Side-chain edits in a minibinder against 14 kDa phosphohistidine phosphatase

The target is the 14 kDa phosphohistidine phosphatase, with this sequence: MAEAGLQRIQVVDIDPDGVFKYVLIRVSLREGSDEYKDIVRGYSWAEYHADIYDKVAAEIEKDRVYDCECLGGGRINHSSGSKKIHIYGYSVVIHPC

The minibinder starts from this sequence: SSESVDIKIDKNGKVKIKSDNPEEKKKLEEIVKIYSKDPKKAIKLLKSDSKLSFALLLIVFLPAYKKKAYSITIISEEPDQ

Here is the predicted structure of the unmutated complex.
């Protein structure tokens, strides 16, 4: 389905339960517009913030329509059963990203 | 210092913000109100106020958890020198 491609990119994708790293990513159109969308990705499998960013950015940039920029990251404690999200340790400087 | 912003989103999508900083709370409430009608304007206002850059996380999480009765707490930490 032909939508504006940014609208099809999920805003938040995080694991349903646990304490894990997350990154905040700005996804922008490579050409033709200054439009962008900020998204969050967080997964327990990641040892480093860069692991998440590199994987997600590679997937988003593979068709050469978008550019990604890491805006920061930290940790999330998510309990889907209690419907609680705690976001902490936020930093706008992620080494390495 | 450590500041927290607690957001509760009821199943009707109503948002309540708690913050230890009254000026910050007022600004966030205004931005959330603008976001419901003009998201691009709300994001532009956040970008123009560098003291609220962490609040961009609030704007990202709001549409994802609207009407899900989630409690979302963001603990902001001062940057190291």

Every structure and binding effect here is computed, not measured.

We begin with K47S+Y70V. The binder's K47 rests on target Y36, near the like charge of target R26, while its Y70 hydrogen-bonds to target H78 and lies against target K83, K84 and I85. Predicted binding is far weaker, and no reliable placement of the binder emerges. Valine lacks tyrosine's reach and hydroxyl, a plausible cause, though either edit could contribute. The starting design remains the current lead.

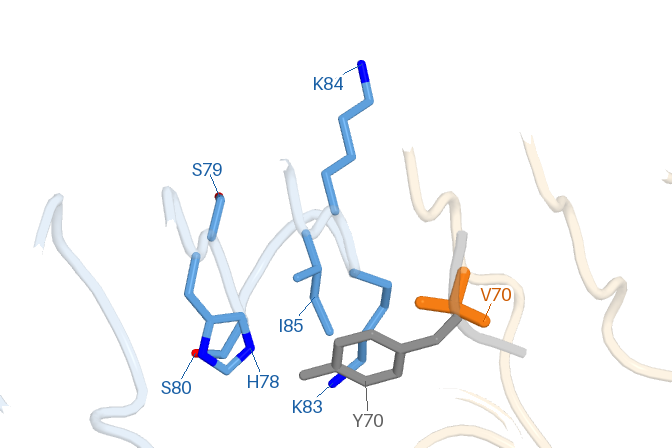
Y70V is shown near target H78, K83, K84 and I85, with the old side chain gray, the new one orange and target residues blue. Each close-up shows one of several predicted models, with close polar atoms joined by dashes; a bond that most other predictions lack is treated as absent in the text.

Next comes S71E+I72L, in the binder strand that pairs with a target strand. S71 makes backbone hydrogen bonds to target K83 and I85, and I72 touches that same I85. The pair gives stronger predicted binding and becomes the current lead. E71 keeps the backbone bonds and adds contact with target K84, while L72 only grazes target I85 and I87. A longer, acidic side chain may suit the lysine's neighborhood, but the two effects are not separated.

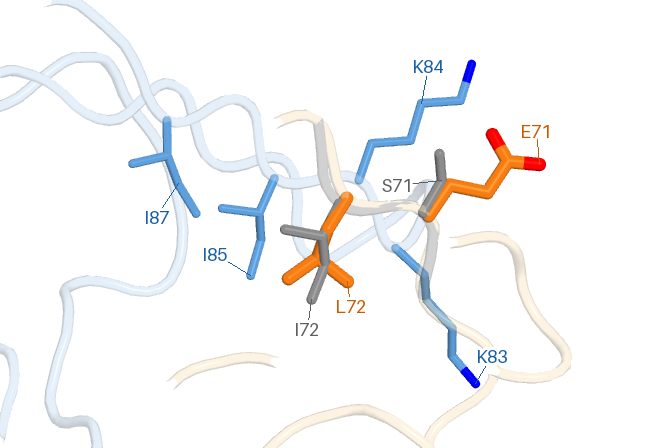
S71E+I72L appears beside target K83, K84, I85 and I87.

The third step is L57R+K68R+Y70D. Binder L57, on the third helix, contacts target Y22, L24 and Y90. In the following loop, K68 makes a backbone hydrogen bond to target K83, and Y70 bonds to target H78. Here predicted binding becomes much weaker. The complex is too uncertain to read, but putting charges where leucine and tyrosine packed is probably costly.

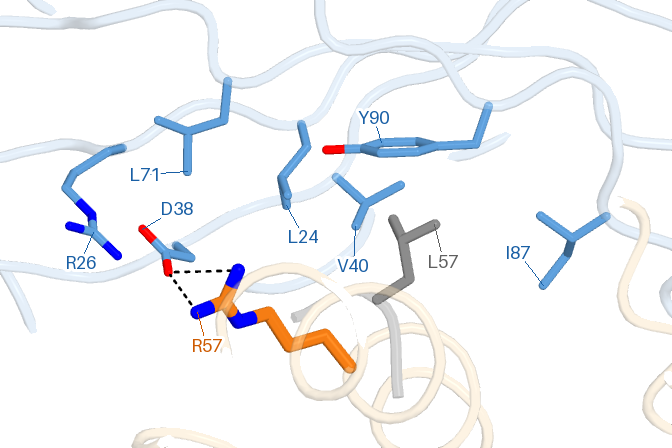
L57R is drawn among target residues including L24, I87 and Y90.

Now consider F61K+Y70F. The binder's F61 projects from the third helix onto target V12, V40 and I87, and its Y70 supplies the bond to target H78. The result is far weaker predicted binding, with no trustworthy bound arrangement. Lysine would bring a charge into a nonpolar patch, and phenylalanine has no hydroxyl to offer the histidine, so both are suspects.

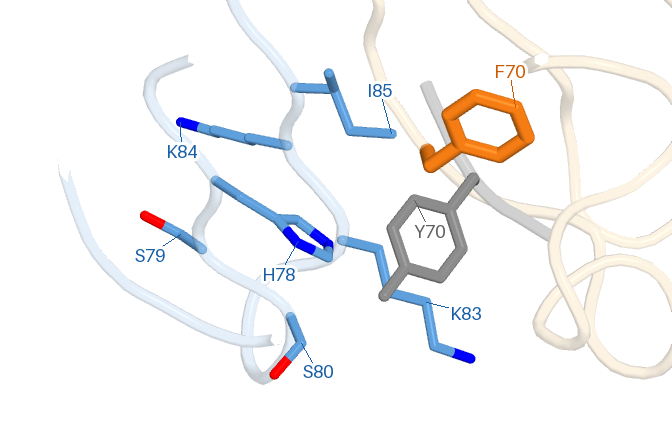
Y70F is seen with target H78, K83, K84 and I85.

Y70Q+E71D changes two neighbors, the loop tyrosine that reaches target H78 and the strand glutamate lying on target K84. Predicted binding comes out much weaker, and the binder's position is unresolved. Glutamine gives up the aromatic surface, while aspartate is shorter than glutamate and generally less suited to strands. Either could loosen this end of the pairing.

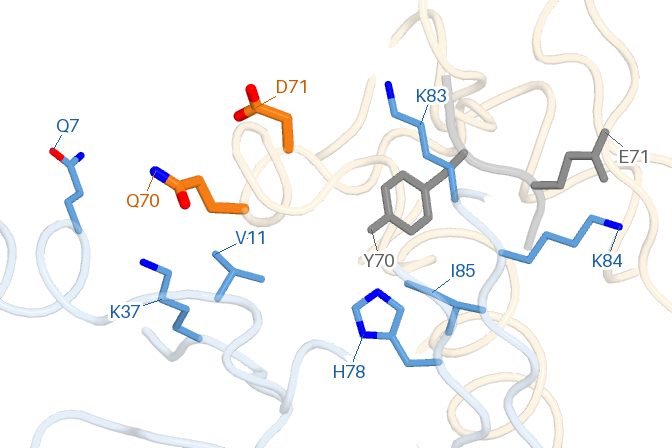
Y70Q+E71D is laid onto the earlier design's pose, near target H78, K83, K84 and I85.

With S53F+F61Y we return to the third helix, where binder S53 brushes target L24 and Y90, and binder F61 sits on target V12, V40 and I87. This variant is predicted to bind far more weakly. The binder shifts, Y61 meets target V11 instead, and F53 only skims target L24. Binder L56 also loses target L24, and binder L57 loses target Y22 and Y90. The nonpolar patch may reject the added hydroxyl, or the bulk at position 53 may displace the helix.

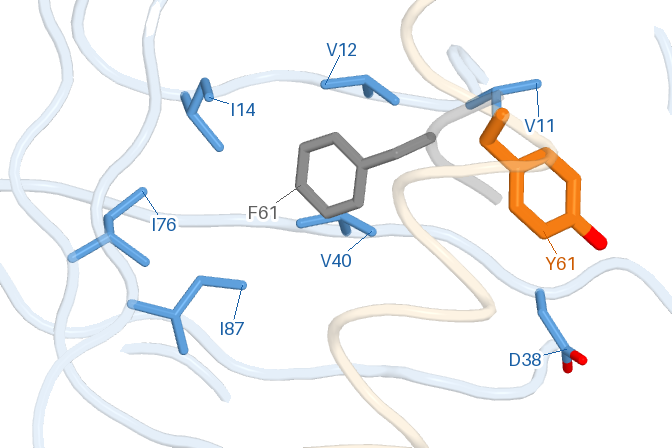
F61Y is pictured with target V11, V12, V40 and I87.

In I74T+E78L, the binder's strand residue I74 starts out against target I87, while its loop residue E78 has no steady partner. We get much weaker predicted binding. Yet T74 still touches target I87 and L78 remains unengaged, so the contacts do not explain the drop. Perhaps the smaller, more polar threonine covers the isoleucine less well.

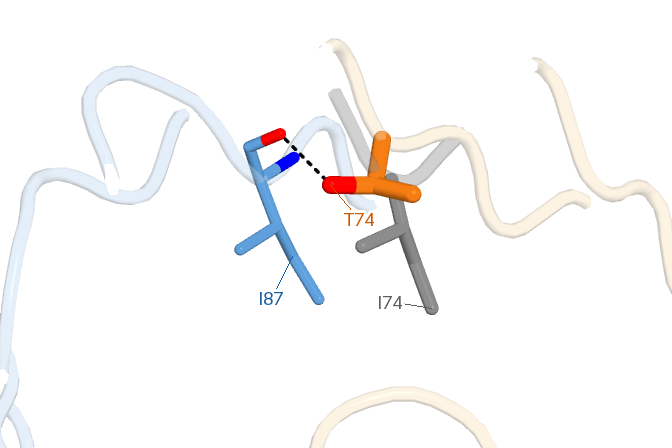
I74T is shown next to target I87.

Step eight is F61M+I75L. Binder F61 occupies the patch around target V40, and binder I75 makes a backbone bond to target I87 while leaning on target Y88. Predicted binding is weaker. M61 keeps the old contacts and adds target I85, and L75 adds a backbone bond to target G89, so contacts alone would mislead us. A flexible methionine may be a poor substitute for a rigid ring.

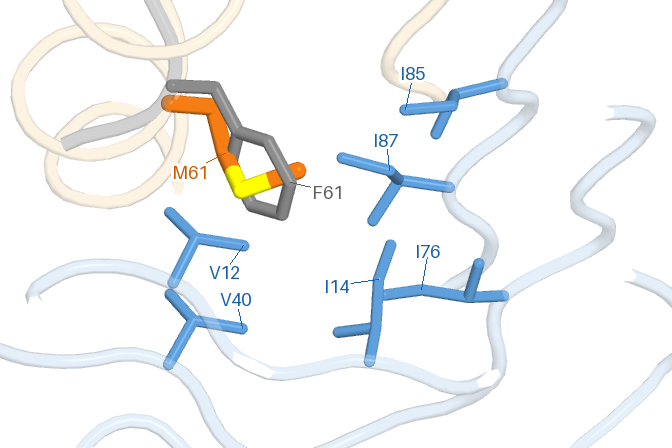
F61M appears among target V12, V40, I85 and I87.

K47L+I75T comes next. In the current lead, K47 on the second helix touches and hydrogen-bonds to target Y36, and I75 lies on target Y88. Together the edits make predicted binding stronger, and both are carried forward. T75 keeps its backbone bond and trades the tyrosine contact for a hydrogen bond to target H86. L47 just brushes target R26, and binder K40 gains a salt bridge to target E35. The new polar bonds could help, as could removing a positive charge near the arginine.

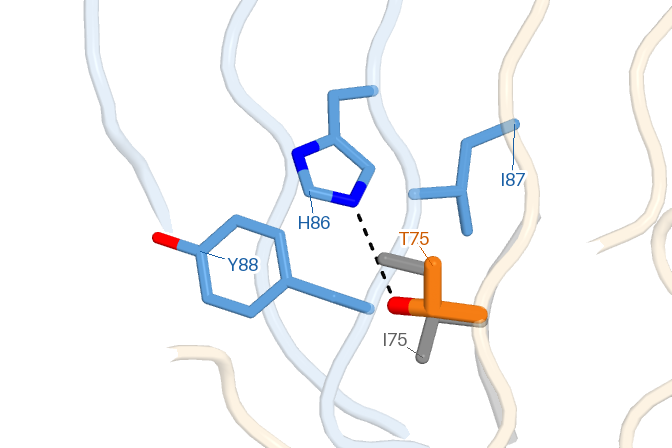
I75T is drawn with target H86, I87 and Y88.

Our next step is K33E+Y70V. Binder K33, on the first helix, has no lasting target contact, whereas Y70 bonds to target H78 and covers target K83, K84 and I85. Relative to the new current lead, predicted binding is weaker. V70 still meets target K83 and I85 but loses H78 and K84. Since E33 also stays out of contact, the missing tyrosine is the likelier cause.

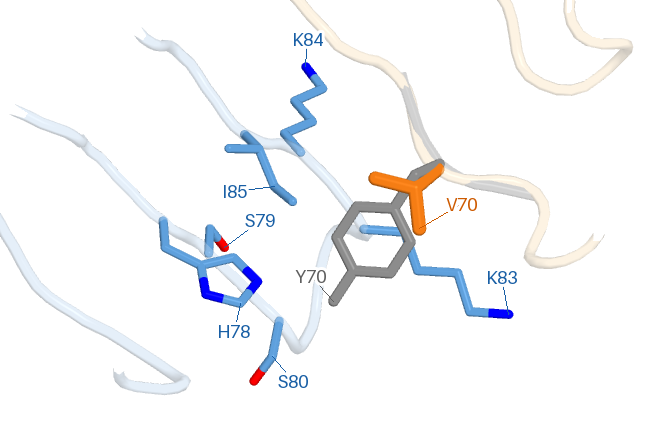
Y70V is viewed alongside target H78, K83, K84 and I85.

Take L47K+V60S+A69G. Binder L47 and A69 lightly touch target R26 and K83 respectively, and V60, on the third helix, rests against target D38 and V40. This combination has weaker predicted binding. K47 puts a positive charge back beside the arginine, S60 exchanges packing for a hydrogen bond to the backbone of target D38, and G69 keeps its light touch. Repulsion and lost packing are both possible costs.

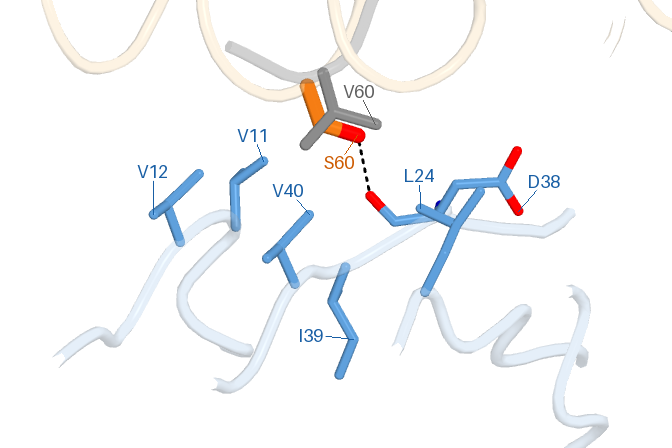
V60S is shown with target L24, D38, I39 and V40.

L56W+T75I+E78Y involves the binder's helical L56, which contacts target L24, its T75, which bonds to target H86, and its unpartnered E78. Predicted binding turns out far weaker. W56 reaches further, to target R26 and D38, and both I75 and Y78 lie on target Y88. However, the bond to target H86 and the salt bridge to target E35 disappear. Those losses may outweigh the added surface, though the size of the drop is hard to explain.

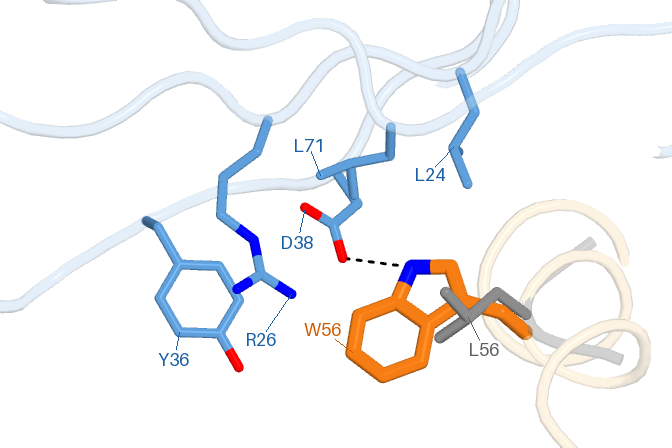
L56W is seen near target L24, R26, Y36 and D38.

Then we have Y70R+E78F, replacing the binder tyrosine that bonds to target H78 and a loop glutamate with no regular contact. The prediction is for much weaker binding, without a dependable pose. An arginine would sit near target K83 and K84, where repulsion is plausible, although the phenylalanine cannot be cleared.

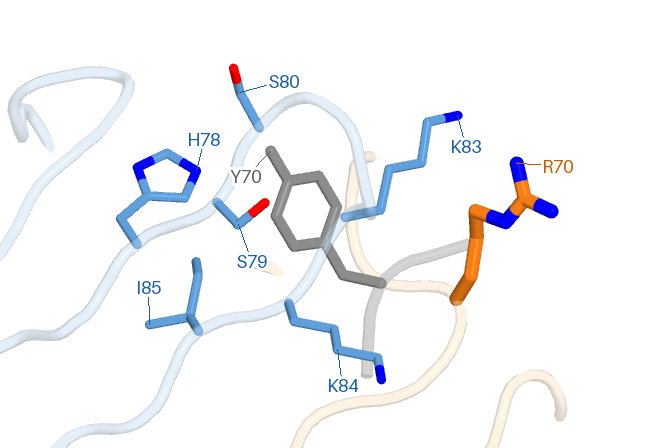
Y70R is overlaid on the earlier design's pose, beside target H78, K83, K84 and I85.

Step fourteen is E24L+L47K+V60S. Binder E24, on the first helix, has no steady target partner, L47 grazes target R26, and V60 meets target D38 and V40. Predicted binding is essentially unchanged, so the current lead stays. K47 again approaches the arginine, and S60 again bonds to the backbone of target D38. These two edits fare worse with A69G than with E24L, a difference the contacts leave unexplained, since the new leucine does not engage the target.

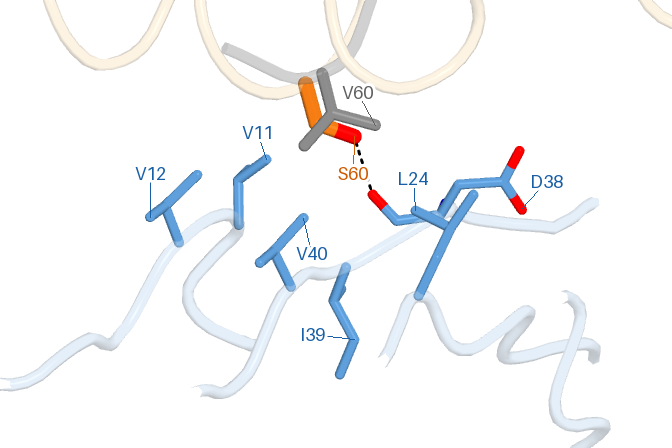
V60S is pictured beside target D38, I39 and V40.

Now for Y65F+L72Y+P79V. Binder Y65, on the third helix, touches target V12 and I85, the strand's L72 shares that isoleucine, and P79 in the tail has no stable contact. Far weaker predicted binding follows. F65 and Y72 keep the same partners, and V79 skims target G89, so no lost contact accounts for it. One possibility is that a ring at position 72 crowds the space between helix and strand.

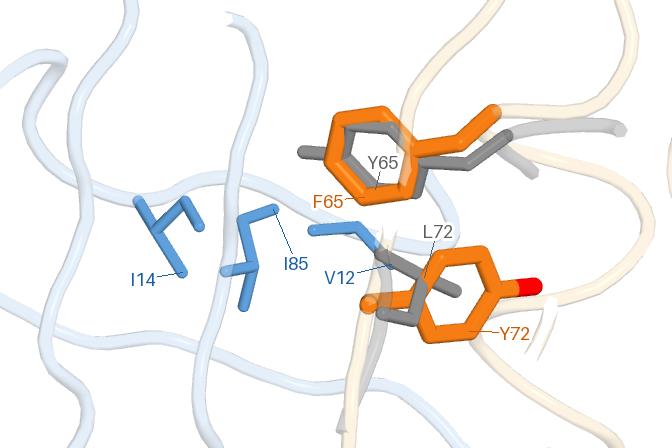
Y65F+L72Y appears with target V12, I14 and I85.

In E24L+L47E+A69G, binder E24 starts without a target partner, while L47 and A69 make glancing contact with target R26 and K83 respectively. Predicted binding is stronger, and this becomes the current lead. E47 forms a salt bridge with target R26, and binder K68 regains its backbone bond to target K83, although the bridge to target E35 is lost. Charge pairing with the arginine is the natural reading, but the other two edits may contribute.

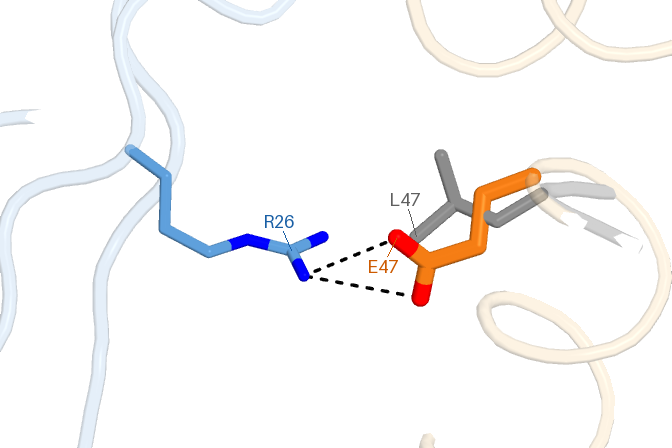
L47E is drawn next to target R26.

F54V+E71P alters the helical F54, which rests on target Y90, and the strand's E71, whose backbone pairs with target K83 and I85. These edits leave predicted binding much weaker, and the binder cannot be placed with confidence. Proline lacks the amide hydrogen used in strand pairing, and valine may fall short of the tyrosine.

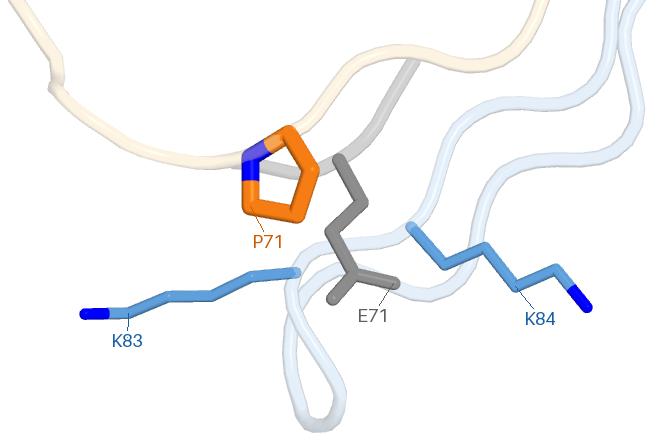
E71P is shown with target K83 and K84.

We move to V60M+E78N. Binder V60 contacts target D38 and V40, and in this current lead E78 lies against target Y88 and G89. Predicted binding holds about level, and the edits are not kept. M60 spreads onto target V11, L24 and I39 as well, but N78 disengages and binder E47 loses its salt bridge. The gains and losses may simply cancel.

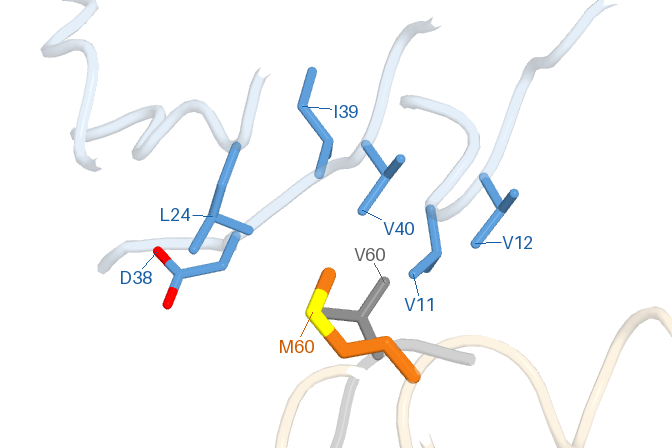
V60M is seen among target V11, L24, D38, I39 and V40.

Y70D+E77S changes binder Y70, bonded to target H78 and resting on target K83 and I85, and binder E77, which brushes target Y88 and G89. Binding is predicted to be far weaker. D70 forms a salt bridge with target K83, and S77 bonds to target H86 and I87, which suggests the strand has slipped. Meanwhile binder L57 loses target L24 and Y90, and binder Y65 loses target V12. The new polar bonds apparently cannot replace that packing.

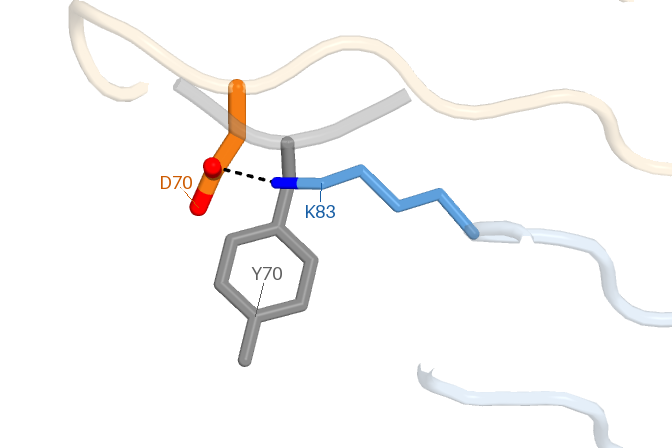
Y70D is shown by target K83, with the old binder laid onto the new pose.

The best design overall is therefore the one from step sixteen, which differs from the start by E24L+K47E+A69G+S71E+I72L+I75T. Its predicted binding is far stronger than the starting design's, and its interface is modelled with confidence.

Here is its sequence: SSESVDIKIDKNGKVKIKSDNPELKKKLEEIVKIYSKDPKKAIKLLESDSKLSFALLLIVFLPAYKKKGYELTITSEEPDQ

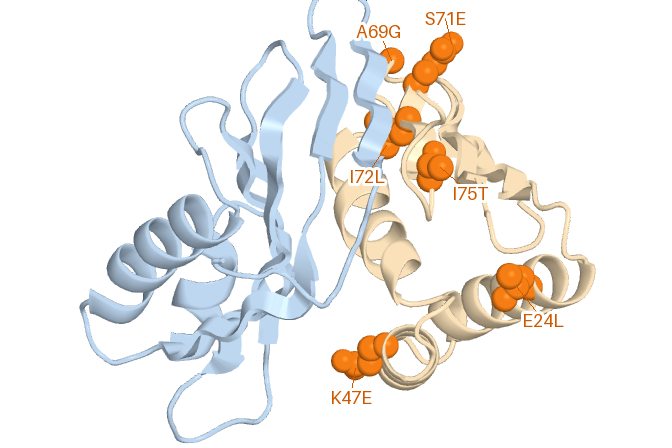
The whole final complex is shown with the target pale blue, the binder pale orange and side chains that differ from the start as orange spheres.

So what does this target want from a binder? Because the edits always come in groups, each preference is an inference. The predictions favor a binder strand whose positions 71, 73 and 75 pair with the backbone of target K83, I85 and I87. Along it they favor glutamate at 71 beside target K84, aliphatic side chains at 72 and 74 against target I85 and I87, and threonine at 75 to bond with target H86.

They also favor a largely nonpolar helix face, with binder F54, L56 and L57 covering target Y22, L24 and Y90, and binder F61 and Y65 covering target V12, V40, I85 and I87. Binder position 60 looks more forgiving. At the edges, the preferred residues are an acid at binder position 47, facing target R26, and tyrosine at 70, reaching target H78. Every variant that replaces this tyrosine has weaker predicted binding.

The predictions argue against charges at binder positions 57 and 61, a hydroxyl at 61 or 74, proline in the paired strand, and large rings at 53, 56 or 72. Extra contacts alone do not ensure stronger predicted binding. The favored designs keep the strand pairing and nonpolar packing intact, and add matching polar partners around them.